Side-chain swaps in an antibody against a lipocalin-like protein

A histidine, next to a second histidine on the same strand, marks this site on a lipocalin-like domain-containing protein from Bacteroidaceae. The binder is an antibody Fv. Every structure and effect on binding described here is a prediction, presumably sensible but never measured.

Target sequence: MKLFTYTLILLYFYIFSSCKGDSSNSAPFDGVFVTESGIKFELKEDSTTLILFDDTLNYEGVWSIHHTNESEYANIEFAGKPDYYYLKDKKIYRSKREMESDWMGTKIQYLN

Starting design: VH: QVQLVQSGAEVKKPGASVKVSCKASGYDFKKAQYHWVRQAPGQGLEWMGYILPTSGYTKYNEKFKGKATMTSDTSASTAYMELSSLRSDDTAVYYCARSKYKYNTFDYWGQGTTVTVSS VL: DIVMTQSPSTLSASVGDRVTITCKASQSVDIDLAWYQQKPGKAPKLLISDASKLQSGVPSRFSGSGSGTEFTLTISSLQPDDFATYFCQQHETFPLTFGQGTKLEIK

H: and L: mark the binder's heavy and light chains, and unprefixed positions belong to the target. Numbering is sequential along each chain. Each candidate is made from and compared with the reference, the best design so far.

1. Problem: What follows from swapping H:Tyr101 to Gln, H:Tyr103 to Gln and L:Ser28 to Trp? Solution: The candidate ranks worse. In the reference, these CDR-H3 tyrosines rest against Glu45, Asp46 and Ile65, while the CDR-L1 serine grazes Lys96. The candidate cannot be placed reliably, and no single swap can be blamed.

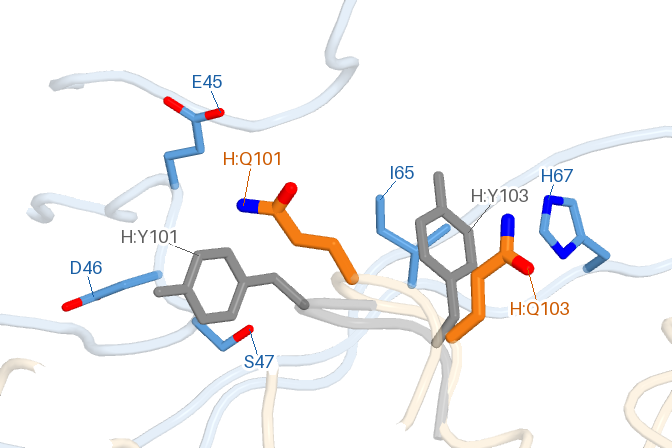
H:Tyr101 to Gln and H:Tyr103 to Gln, overlaid on the reference pose, with old side chains gray, new ones orange, and target Glu45, Asp46 and Ile65 blue. Each close-up shows one of several predicted models, with close polar atoms joined by dashes; only those that persist from model to model count as bonds in the text.

2. Problem: How does L:Asp30 to Asn fare in CDR-L1? Solution: It ranks about the same. The amide keeps the hydrogen bond to Tyr73 but loses Thr68 packing and the Lys96 salt bridge. Removing a negative charge near Glu100 may offset those losses.

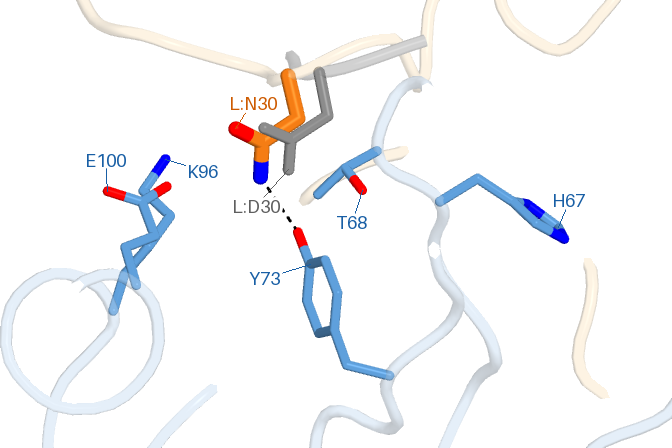
L:Asp30 to Asn beside Tyr73, Lys96 and Glu100.

3. Problem: What about its neighbour, L:Ile31 to Gly? Solution: The ranking hardly moves. Packing against His67 and Thr68 disappears, but the backbone-to-backbone hydrogen bond with His67 survives, suggesting that the side chain adds little.

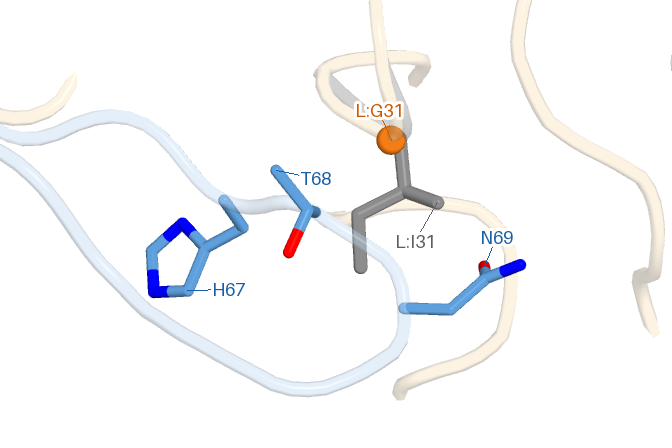
L:Ile31 to Gly beside His67 and Thr68.

4. Problem: Where does H:Tyr101 to Met rank? Solution: Roughly level with the reference. Tyrosine lies against Glu45 and Asp46 in a target loop, whereas methionine meets only Asp46. The aromatic ring appears dispensable.

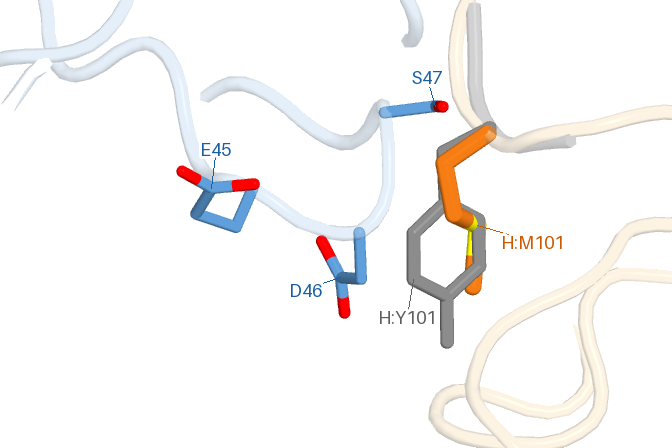
H:Tyr101 to Met near Glu45 and Asp46.

5. Problem: And H:Tyr101 to Val? Solution: This one ranks worse. Packing on Glu45 and Asp46 gives way to an uncertain pose. Valine is short and branches right beside the backbone, so it may reach the loop poorly.

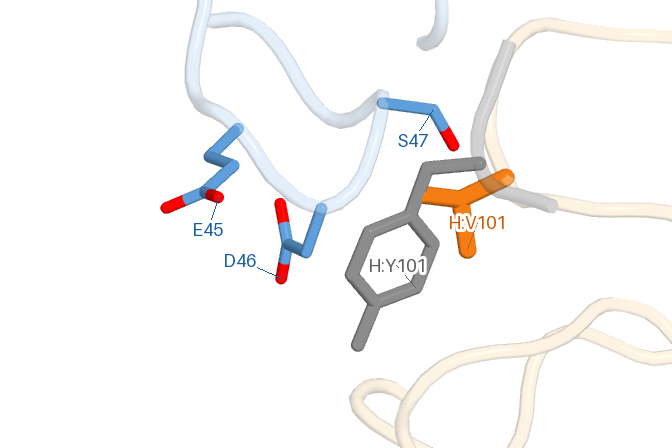
H:Tyr101 to Val near Glu45 and Asp46.

6. Problem: What does L:Asp32 to Ile do in CDR-L1? Solution: The candidate ranks far worse. Aspartate sits against His66 and hydrogen-bonds to it and to the His67 backbone. Isoleucine's side chain can form neither bond, which may be why no dependable pose emerges.

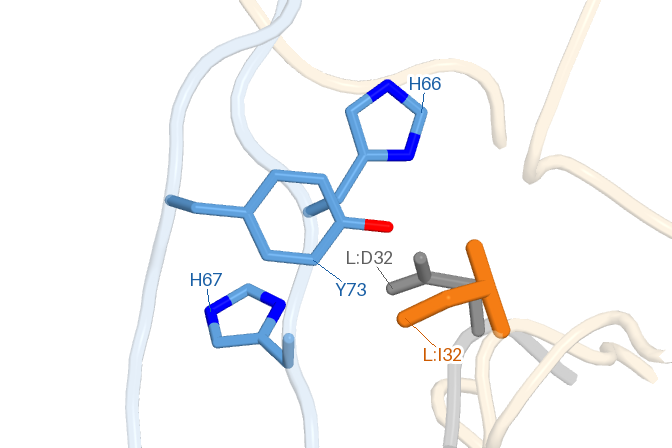
L:Asp32 to Ile facing His66 and His67.

7. Problem: How does L:Asp32 to Leu compare? Solution: It ranks worse than the reference, and its placement is doubtful. Leucine branches where aspartate does but lacks its oxygens, so shape alone seems insufficient beside the two histidines.

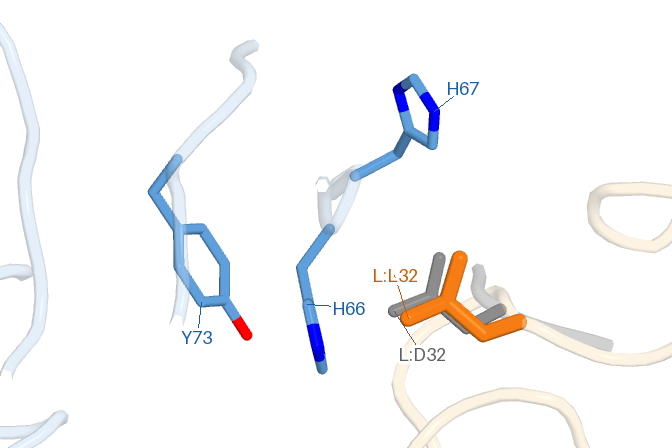
L:Asp32 to Leu facing His66 and His67.

8. Problem: What comes of L:Asp32 to Asn? Solution: It ranks better and becomes the reference. Asparagine retains the His66 packing and the bond to the His67 backbone, though the hydrogen bond to His66 goes. The contacts do not explain the gain; perhaps a neutral amide costs less to shield from water than a carboxylate.

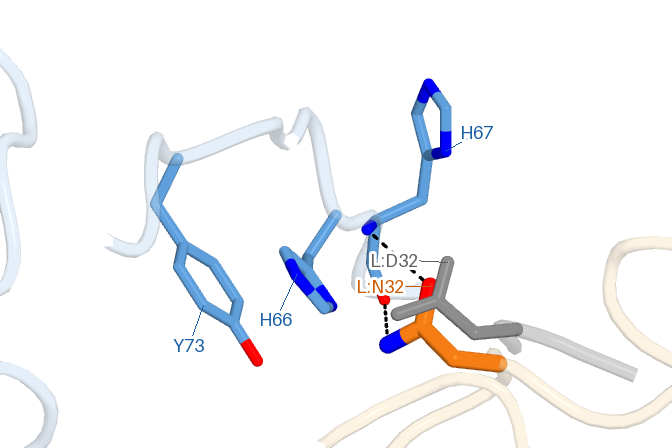
L:Asp32 to Asn with His66, His67 and Tyr73.

9. Problem: How does L:Asn32 to His fare? Solution: Its rank is far worse. Asparagine's fit against His66 and His67 is replaced by an unreliable pose. Histidine can hydrogen-bond, but its ring may be too bulky or present its nitrogens at unsuitable angles.

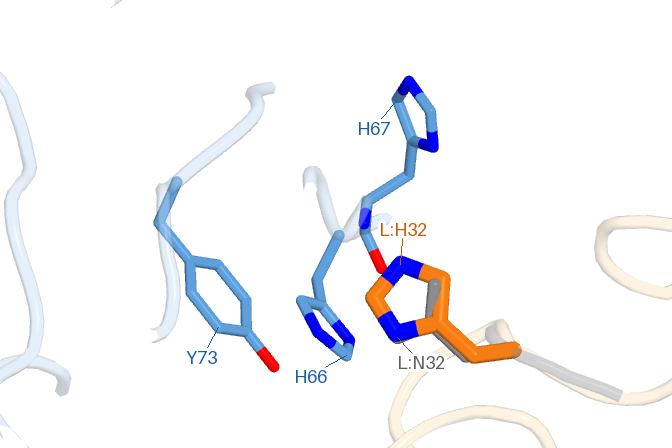
L:Asn32 to His, overlaid on the reference pose, near His66 and His67.

10. Problem: What happens with L:Glu92 to Tyr in CDR-L3? Solution: The swap ranks worse. Tyrosine leans on His66 and keeps the backbone bond to it, along with the Tyr73 hydrogen bond. Lost are the Lys96 salt bridge, the side-chain bond to His66 and the backbone bond to Asn75. Nearby, L:His91 loses a backbone bond to His66, while L:Ile31 gains one with His67. The new contacts apparently cannot replace glutamate's polar network.

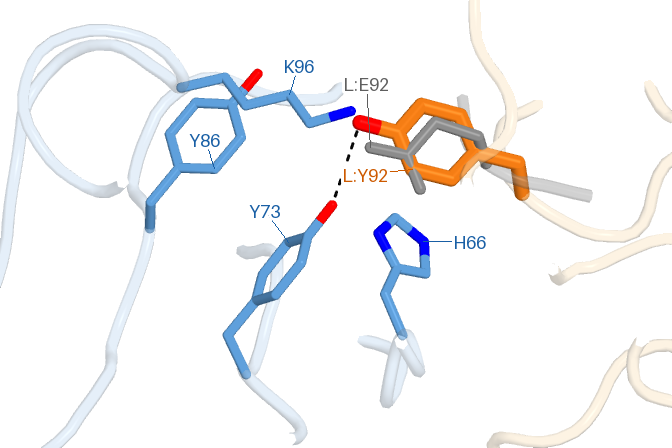
L:Glu92 to Tyr among His66, Tyr73 and Lys96.

11. Problem: Where do L:Asn32 to Arg, L:Glu92 to Gly and L:Phe94 to Leu lead? Solution: Together they rank far worse, with no trustworthy pose. Arginine may crowd the histidines, and glycine cannot bridge to Lys96, while the phenylalanine has no consistent contact in the reference. Their effects cannot be separated.

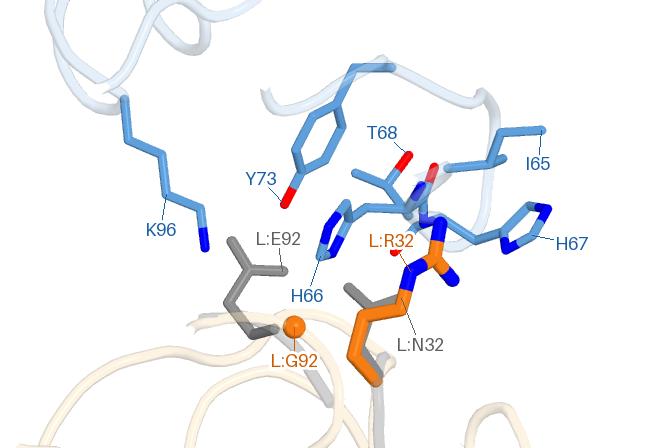
L:Asn32 to Arg and L:Glu92 to Gly, overlaid on the reference pose, near His66, His67 and Lys96.

12. Problem: What does L:Asp30 to Lys do? Solution: It ranks far worse, leaving the pose unresolved. A positive charge might suit Glu100, but it forfeits aspartate's salt bridge with Lys96 and plausibly repels that residue.

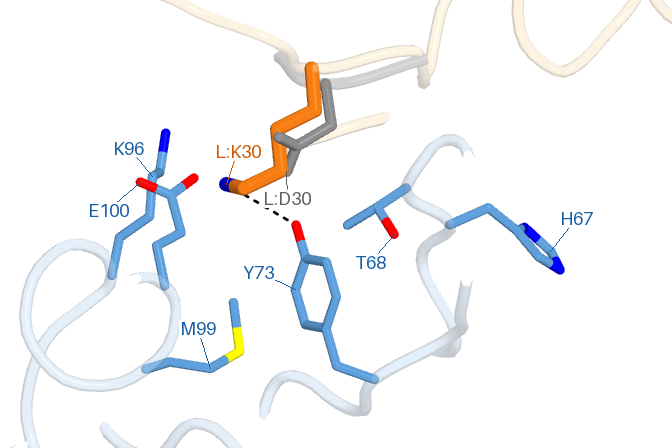
L:Asp30 to Lys beside Lys96 and Glu100.

13. Problem: How does H:Tyr101 to Thr compare? Solution: The candidate ranks far worse. Tyrosine covers Glu45 and Asp46, whereas threonine yields no credible placement. Like valine, it is short and beta-branched, strengthening the inference that this shape fits poorly.

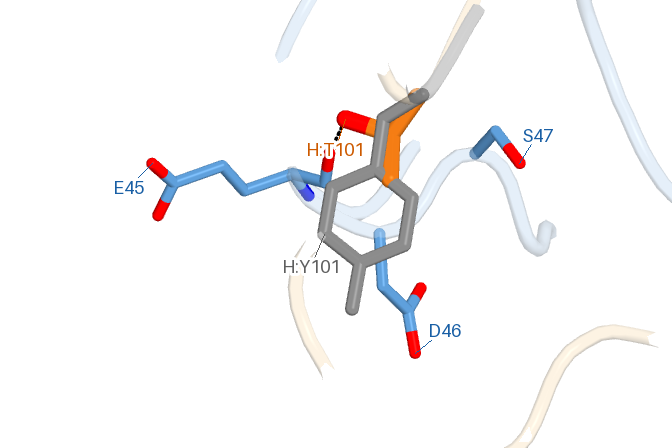
H:Tyr101 to Thr near Glu45 and Asp46.

14. Problem: What about L:Asp30 to Met? Solution: Ranking far better, it becomes the reference. Methionine gives up the Tyr73 hydrogen bond and Lys96 salt bridge and nestles against Thr68, Tyr73, Lys96 and Glu100. L:Asn32 gains a hydrogen bond to Tyr73, while L:Glu92 loses its backbone bond to His66. A flexible, uncharged chain probably suits this patch because it can lie along both oppositely charged helix residues and repel neither.

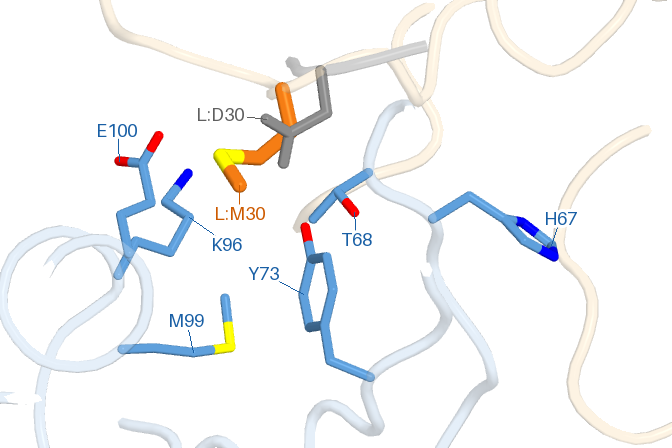
L:Asp30 to Met among Thr68, Tyr73, Lys96 and Glu100.

15. Problem: What follows from H:Tyr57 to Thr, H:Tyr101 to Leu and H:Thr105 to Tyr? Solution: The candidate ranks better, and all three swaps enter the reference. In CDR-H2, H:Thr57 only brushes Thr48 and Val62, and H:Lys59 takes up the tyrosine's packing against Val62. H:Leu101 keeps contact with Asp46 but not Glu45, and H:Thr54 loses its hydrogen bond to Asp46. Neither residue at H:105 touches the target consistently. These contacts offer no clear cause, and no swap earns individual credit.

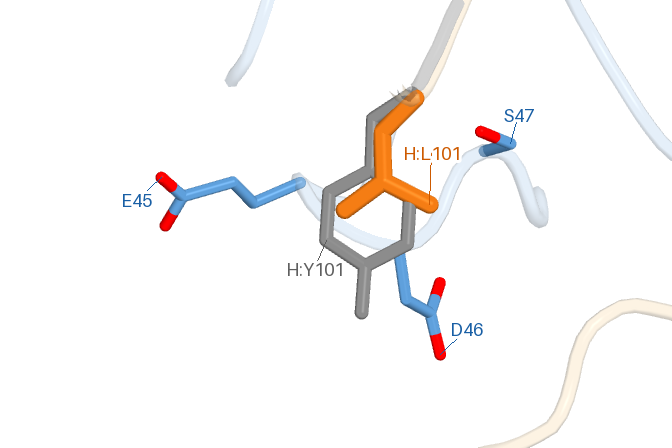
H:Tyr101 to Leu near Glu45, Asp46 and Ser47.

16. Problem: Where does L:Ile31 to Ala rank? Solution: About even, so the reference stays. Alanine still touches His67, Thr68 and Asn69 and adds a backbone bond with His67. L:Met30 loses its Thr68 contact, and L:Glu92 its Tyr73 packing and a hydrogen bond to Asn75. As with glycine, a smaller residue seems tolerated.

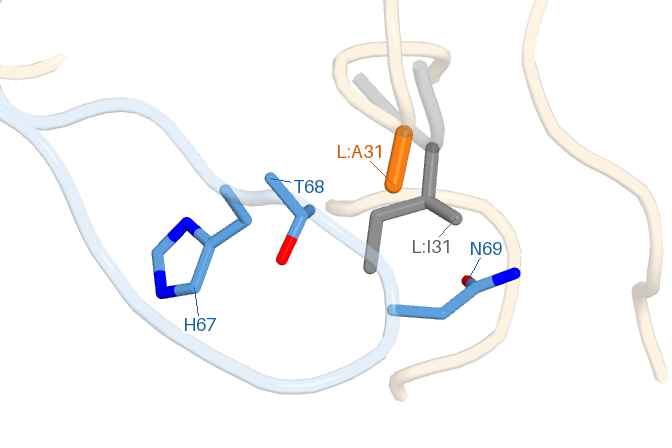
L:Ile31 to Ala beside His67, Thr68 and Asn69.

17. Problem: How do H:Leu52 to Thr, H:Lys102 to Gln and L:Glu92 to Asp fare? Solution: The combination ranks far worse. H:Gln102 keeps lysine's packing and backbone bonds and adds hydrogen bonds to Ser47 and the Glu45 backbone, but loses the salt bridge to the target's Asp30. The shorter L:Asp92 still bonds to Tyr73 and Lys96, yet loses packing on both and its side-chain bonds to His66 and Asn75. Packing by H:52 shifts from Ser47 to Asp46, which H:Thr54 now also touches, and H:Lys59 leaves Val62. Lost charge pairing or reach could be responsible, but neither is tested alone.

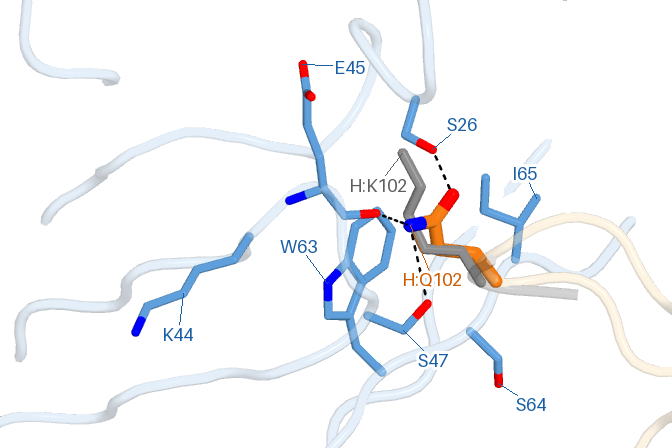
H:Lys102 to Gln among Glu45, Ser47, Trp63 and Ile65.

The best design overall is candidate 15, which ranks far better than the start and has a confidently predicted interface. It carries L:Asp30 to Met, L:Asp32 to Asn, H:Tyr57 to Thr, H:Tyr101 to Leu and H:Thr105 to Tyr.

Final design: VH: QVQLVQSGAEVKKPGASVKVSCKASGYDFKKAQYHWVRQAPGQGLEWMGYILPTSGTTKYNEKFKGKATMTSDTSASTAYMELSSLRSDDTAVYYCARSKLKYNYFDYWGQGTTVTVSS VL: DIVMTQSPSTLSASVGDRVTITCKASQSVMINLAWYQQKPGKAPKLLISDASKLQSGVPSRFSGSGSGTEFTLTISSLQPDDFATYFCQQHETFPLTFGQGTKLEIK

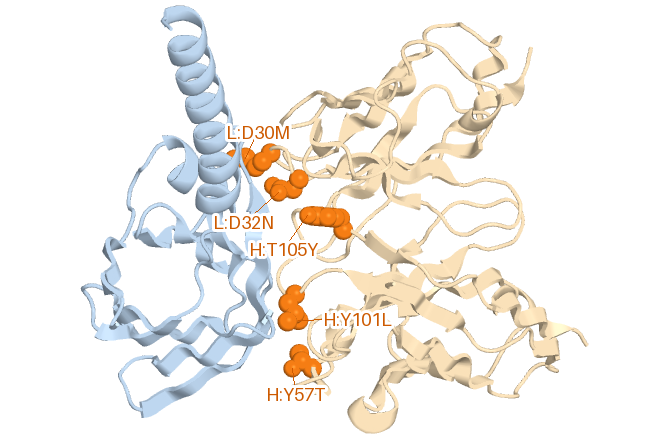
The final complex, with the target pale blue, the binder pale orange and side chains that differ from the start as orange spheres.

The predictions favor a light chain fitted around His66, His67, Tyr73 and Lys96. L:30 does best with flexible, uncharged methionine, and L:32 with a compact polar residue, asparagine ahead of aspartate. Glutamate at L:92 supplies both hydrogen bonds and a salt bridge, while L:31 tolerates small residues.

On the heavy chain, the modelled interface has H:Lys102 lying along Ser47, Trp63 and Ile65 and pairing with the target's Asp30, H:Tyr103 against Ile65, and H:Lys59 pairing with Glu77, though none is varied alone. Beside Asp46, H:101 accepts tyrosine or methionine, and leucine at least in combination.

For predicted binding, the choices to avoid are lysine at L:30, hydrophobic or bulky residues at L:32, giving up glutamate at L:92, and short beta-branched side chains at H:101.